The target is a winged helix-turn-helix transcriptional regulator from an unclassified Rhizobium, possibly one domain of it. The site is a largely helical surface near its N-terminus, joined by a helix from later in the chain.

Target: MRLPMADREMIQAYAMRLLAMGNPKRLEILAILNEEEMSVCDLAEQLGMGQSSLSQHLARLRQADLVTTRREGQLIFYRSARPCLLELLKNLSRQFSAPRTAPAVRR

Starting binder: SNSGFFELLAMIIRLMAIILLLSILIDEKGDLGEDLEKIREEAKEILEEFIRMLKNGEYDEESVEKAKEKYGEFIKKLAKELEKQAKQ

Backbone model:
């Protein structure tokens, strides 16, 4: 029996969101944003990443509804829109042993 | 560093997405989806292996490089099969 059209569209949308997450840099970004919202400048500094490259990653995450923005005056802050998705994926890997947590904060 | 952990996790997440998308395609193909089913089963086996590596803390540079090689070979096989399906 074929899947109903609505179910296929939902599964495809979920898969596309997973593909947007499926990048080491974007996962690191999401891990940070799950803990606190940050401006592009602060996030780029913490990651050691150029702002142009970071903005491209953030755009990809925003298009997949994985981050949202909040404006405060002239500043724009990014935050995780779906923190439970990343935590769910981490928890699935933990069910049989605890993963080593990321990210690590250096001094 | 955390680099290896995120590299392995990214491959795990991409395999999950691939398995979901293959399931949609197999459903559309009906009885003609046997070759796609074999590739989906291979993806599941690789996924299970990578999840075991993540659980066991096996994301040092050497382990991740081996995982990348296995993932890369699988992606080449998947791409070849998808091209075949598109030509019908």
């Amino acid at each position: 029996m074929r899947l109903p059209m609505a179910d296929r569209e939902m599964i495809q949308a979920y898969a596309m969101r997973l593909l947007a997450m499926g990048n080491p840099k974007r996962l690191e970004i999401l891990a940070i944003l799950n803990e606190e919202e940050m401006s592009v400048c602060d996030l780029a500094e913490q990651l050691g990443m150029g702002q142009s490259s970071l903005s491209q990653h953030l755009a990809r995450l925003r298009q997949a509804d994985l981050v949202t923005t909040r404006r405060e005056g002239q500043l724009i802050f990014y935050r995780s829109a779906r923190p439970c998705l990343l935590e769910l994926l981490k928890n699935l890997s933990r069910q049989f042993s605890a993963p080593r947590t990321a990210p690590a904060v250096r001094r | 560093s955390n680099s290896g952990f995120f590299e392995l996790l990214a491959m795990i997440i991409r395999l999950m997405a691939i398995i979901l998308l293959l399931s949609i395609l197999i459903d559309e193909k009906g009885d003609l989806g046997e070759d796609l089913e074999k590739i989906r089963e291979e993806a599941k086996e690789i996924l299970e292996e990578f999840i075991r590596m993540l659980k066991n803390g096996e994301y040092d540079e050497e382990s991740v490089e081996k995982a990348k090689e296995k993932y890369g070979e699988f992606i080449k096989k998947l791409a070849k099969e998808l091209e075949k399906q598109a030509k019908q």

The binder is an 88-residue miniprotein that lays helix 1 along the site, with some support from helix 2. All structures and outcomes here are predictions, with no measured affinities behind them. Each candidate mutates the reference, the best design so far, which stays in place unless beaten. Residues belong to the binder unless marked as the target's.

## Candidate 1

How do N2L, A17Y and K55Q change the starting design?

Result: Predicted affinity falls sharply, and no reliable binding pose emerges. A17 sits against target A15, L18 and L19, where tyrosine may be too bulky. However, the mutations also replace K55, which touches target F96, and the noncontacting N2, so the cause is uncertain.

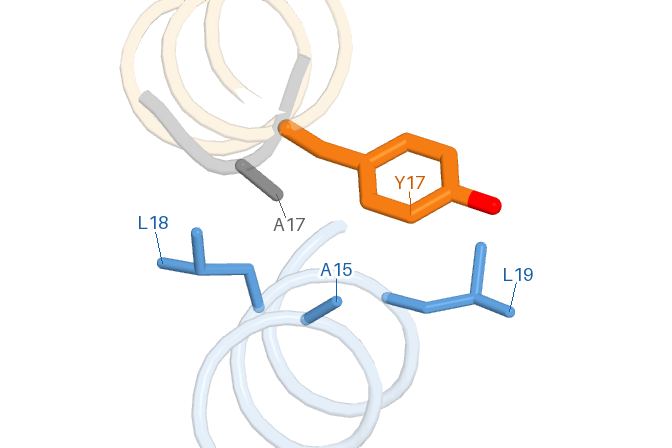
A17Y beside target A15, L18 and L19, with the old side chain gray, the new one orange and target residues blue. In every panel, a dashed line is a polar contact in that particular model; the text counts only contacts that most of the models share.

## Candidate 2

What follows from F6E, E7K and I13F?

Result: The candidate scores far below the reference and has no dependable pose. F6 covers target P24, L27 and E28, so glutamate could trade nonpolar packing for charge repulsion. Its effect cannot be separated from the charge reversal beside target P24 or the larger ring near target L18.

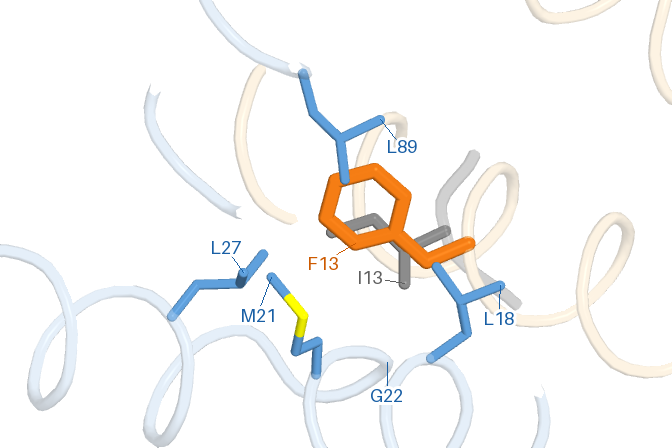
I13F with target L18, M21, G22, L27 and L89.

## Candidate 3

How does the binder fare with E7D, L9V and R14E?

Result: Predicted affinity falls steeply, leaving the pose uncertain. R14 hydrogen-bonds to the backbone of target G22, and glutamate's side chain cannot donate such a bond. Shortening E7 and L9, which touch target P24 and L27 respectively, may also contribute.

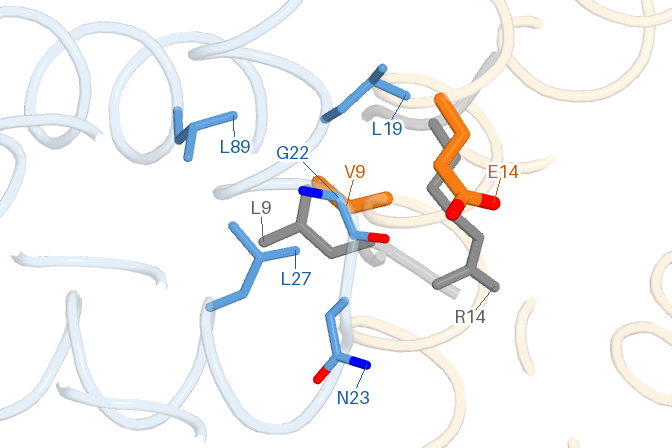
L9V and R14E with target L19, G22, N23, L27 and L89.

## Candidate 4

What do D27N and L54I do?

Result: Predicted affinity holds about level. In a shifted pose, neutral N27 still touches target R2 and L3 but loses the hydrogen bond to L3's backbone and the salt bridge to target R8. Position 54 leaves target S93, and K55 leaves target F96. These losses do not explain the steady outcome.

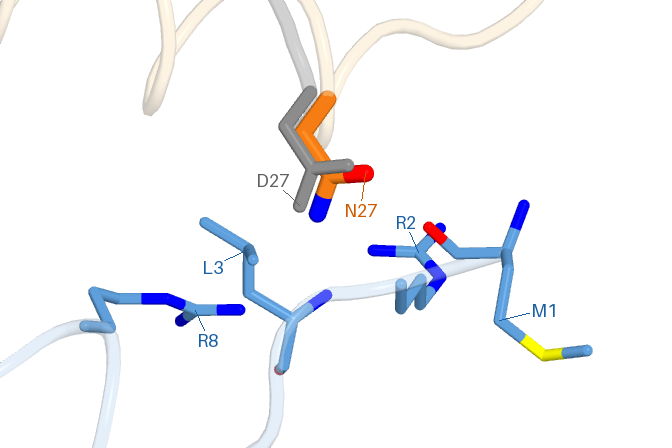
D27N with target M1, R2, L3 and R8.

## Candidate 5

Where do L21Q and E37K leave the design?

Result: It scores above the reference and replaces it, carrying both mutations forward. Q21 keeps target A15 but releases Q12, while position 37, in helix 2, has no lasting contact before or after. The pose moves, bringing L9 against target L89, and I13 and M16 against target L88. That nonpolar packing may explain the gain, though neither mutation is isolated.

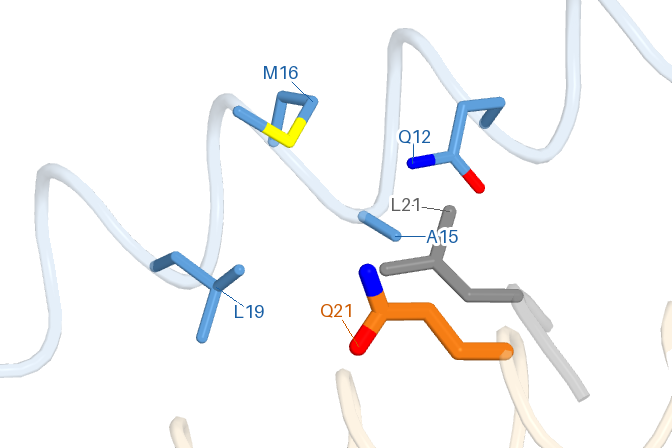
L21Q with target Q12, A15, M16 and L19.

## Candidate 6

What happens with E7D and I13L?

Result: The candidate scores about even with the reference. The shorter D7 only grazes target P24, and L13 keeps most of isoleucine's contacts but loses target L88. As the pose shifts, M16, I19 and L47 reach target F96, perhaps offsetting lost packing on target Y14, L88 and L89.

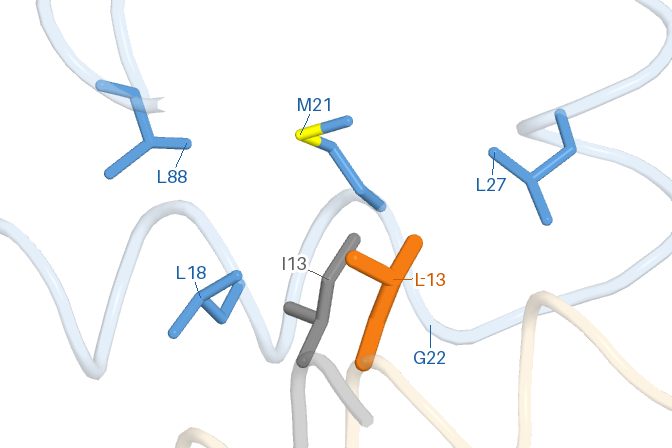
I13L with target L18, M21, G22, L27 and L88.

## Candidate 7

How do E7I and K55R compare with the reference?

Result: They score far below it. I7 still meets target P24, but R55 gives up lysine's packing on target F96 and merely brushes S97. L20 also loses target Y14. Weaker packing on these aromatic rings is a possible cause.

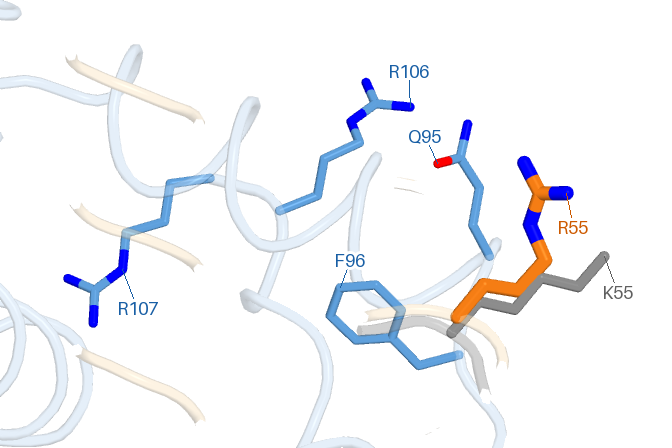
K55R with target Q95, F96, R106 and R107.

## Candidate 8

What is the effect of I12V and E28Q?

Result: Predicted affinity falls. The reference's E28 forms a salt bridge with target R8, which uncharged Q28 scarcely touches. Losing that pairing seems the likelier cause, since V12 gives up only a faint contact with target L92.

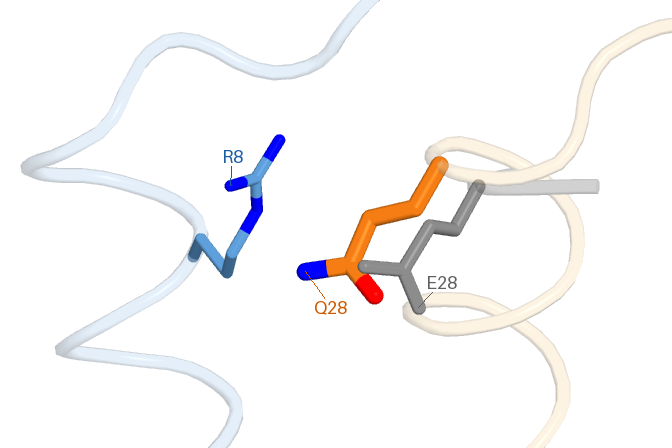
E28Q with target R8.

## Candidate 9

What comes of pairing I13L with L47P?

Result: Predicted affinity is essentially unchanged. L13 loses target L18 but keeps M21, G22, L27 and L88, while M16 leaves target L88. Leucine again seems an adequate nonpolar substitute. Position 47 has no lasting contact in either design, and proline's tendency to disrupt helices brings no evident penalty.

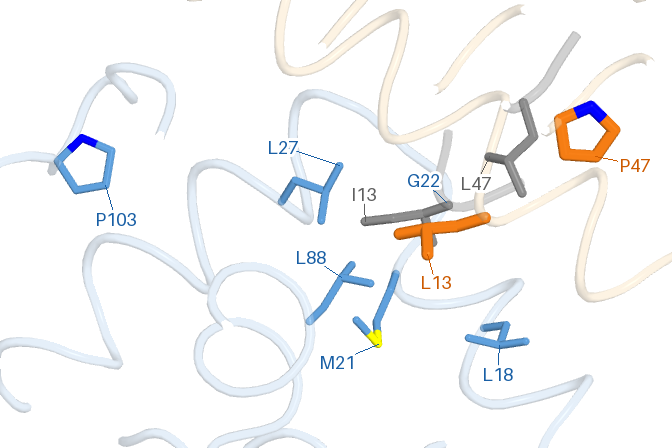
I13L and L47P with target L18, M21, G22, L27, L88 and P103.

## Candidate 10

How do M16I, E28W and K55T play out?

Result: The candidate scores far below the reference. W28 cannot form the salt bridge to target R8 and only skims R2. Position 16 moves from target L88 to L18, while I13 loses target L88 and L20 loses target Y14. T55 retains target F96, suggesting that the damage lies elsewhere.

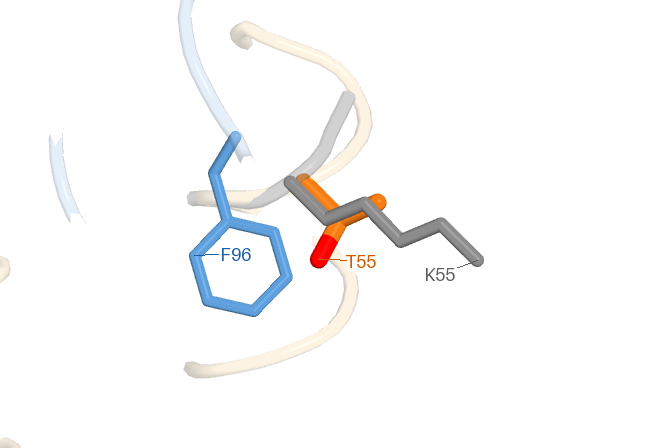
K55T with target F96, the old binder laid onto the new pose.

## Candidate 11

What happens when A17V accompanies I24V?

Result: Predicted affinity falls a long way. V17 keeps target L18 and L19 but loses A15, and V24 keeps target I11 while trading Q12 for R8. The shifted pose sheds packing on target Y14 and L88. As with tyrosine, extra bulk at position 17 may hold the helix away, although shortening I24 could also matter.

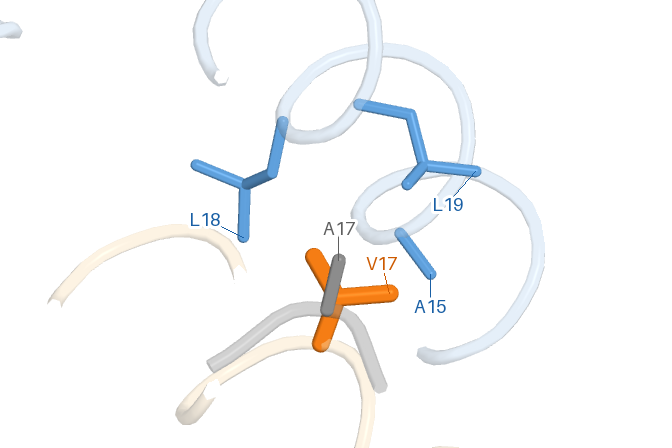
A17V with target A15, L18 and L19.

## Candidate 12

How does the design respond to I13Q, R14H and E28D?

Result: It scores far below the reference, with no trustworthy pose. Glutamine brings polarity to the greasy patch around target L18, M21 and L27. Histidine and aspartate may be too short to preserve the bonds to target G22 and R8, respectively. Any of these could contribute.

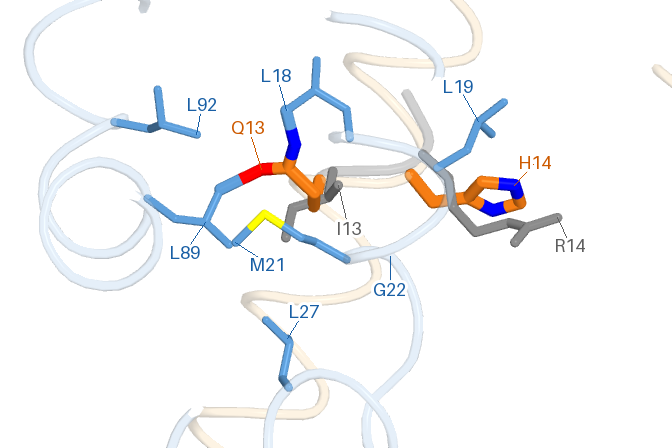
I13Q and R14H with target L18, L19, M21, G22, L27, L89 and L92.

## Candidate 13

What do F5L, I13F and S23L bring?

Result: Predicted affinity rises, and all three mutations enter the new reference. F13 rests on target L18, M21 and L27, releasing G22 and L88. L23 newly grazes target L3 and I11, while position 5 remains out of contact. The pose shifts so that M16, I19 and L20 gather on target F96, though L9 loses target L27 and L89, and M16 loses target L88.

The nonpolar cluster may help, but no single mutation can claim the gain. I13F is evidently tolerated here, which points toward F6E or E7K as the trouble in candidate 2.

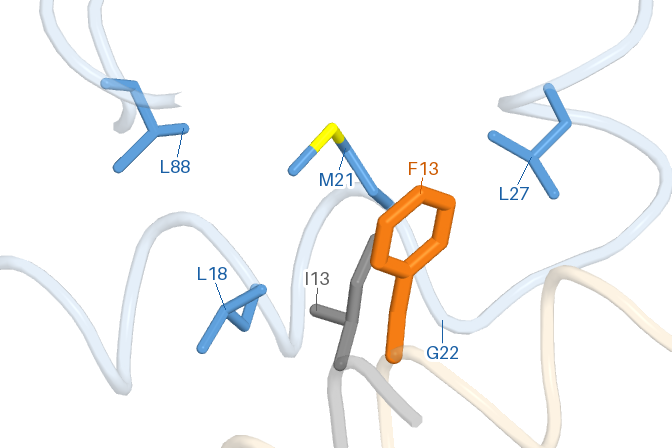
I13F with target L18, M21, G22, L27 and L88.

## Candidate 14

Where does A10H with L47F rank?

Result: It scores below the reference. H10 touches target G22, N23 and P24 as alanine does, F47 keeps target F96, and M16 gains target L92. The contacts do not explain the drop, though histidine may crowd the target's loop.

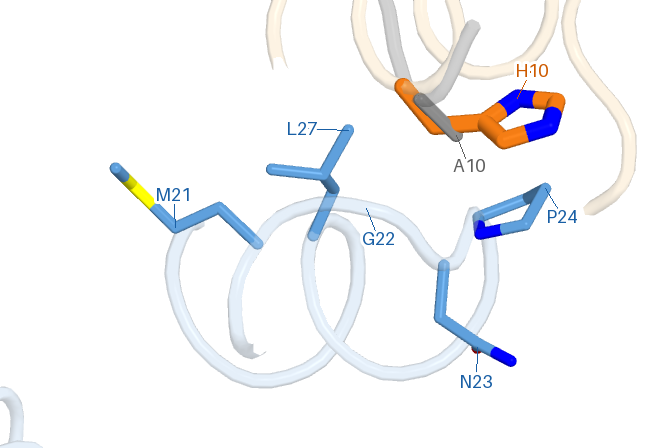
A10H with target M21, G22, N23, P24 and L27.

## Candidate 15

What about A10Q with L47M?

Result: Predicted affinity falls heavily, and no pose is convincing. Glutamine may need more room than alanine has against target G22, N23 and P24. Replacing L47, which rests on target F96, could also play a part.

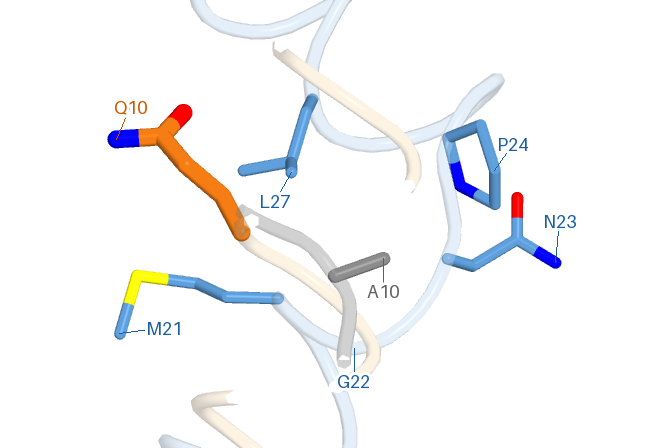
A10Q with target M21, G22, N23, P24 and L27, the variant laid onto the earlier design's pose.

## Candidate 16

How do A10M and M16Q fare?

Result: The candidate scores far below the reference. M10 keeps alanine's partners, and Q16 adds target L92 to L18 and F96, placing a polar amide among nonpolar groups. In the shifted pose, F13 gains target L89, but E7 loses target P24 and L20 loses target F96. Crowding at position 10 fits all three replacements there, though none is tested alone.

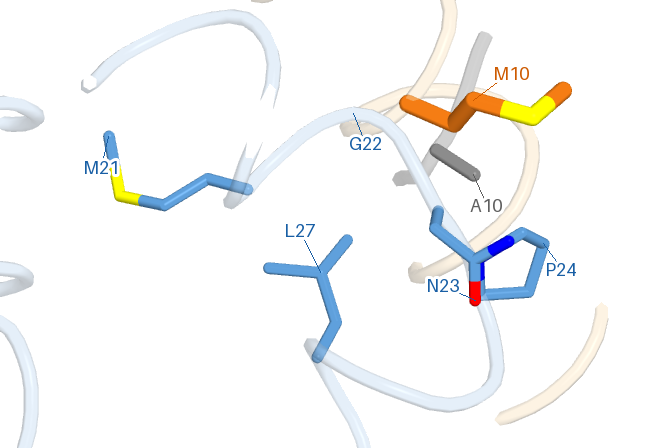
A10M with target M21, G22, N23, P24 and L27.

## What the target wants

The best design is candidate 13, which carries F5L, I13F, L21Q, S23L and E37K. It scores far above the start and has a confidently predicted interface.

Final binder: SNSGLFELLAMIFRLMAIILQLLILIDEKGDLGEDLKKIREEAKEILEEFIRMLKNGEYDEESVEKAKEKYGEFIKKLAKELEKQAKQ

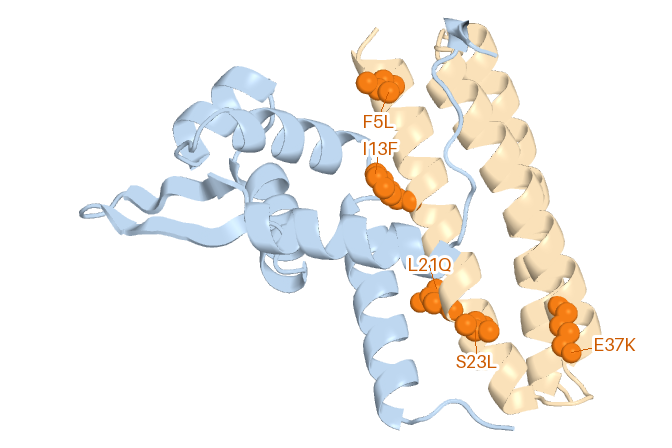
The final complex, with the target pale blue, the binder pale orange and side chains that differ from the start as orange spheres.

The predictions favor a mostly nonpolar face on helix 1. F6 covers target P24 and L27, a large hydrophobic residue at position 13 meets target L18 and M21, and L20 and I24 pack around target I11. M16, I19 and L20 join L47 of helix 2 on target F96. Small alanines appear best at positions 10 and 17, against the target's G22 loop and A15 respectively.

Among polar residues, the predictions favor R14 for its hydrogen bond to target G22 and E28 for its salt bridge to target R8. Glutamine is accepted at position 21, and D27's charge appears dispensable in the starting design.

They argue against bulk at positions 10 and 17, polar replacements at 6, 13 and 16, and replacing R14 or E28. Because every candidate combines mutations, these preferences remain inferences.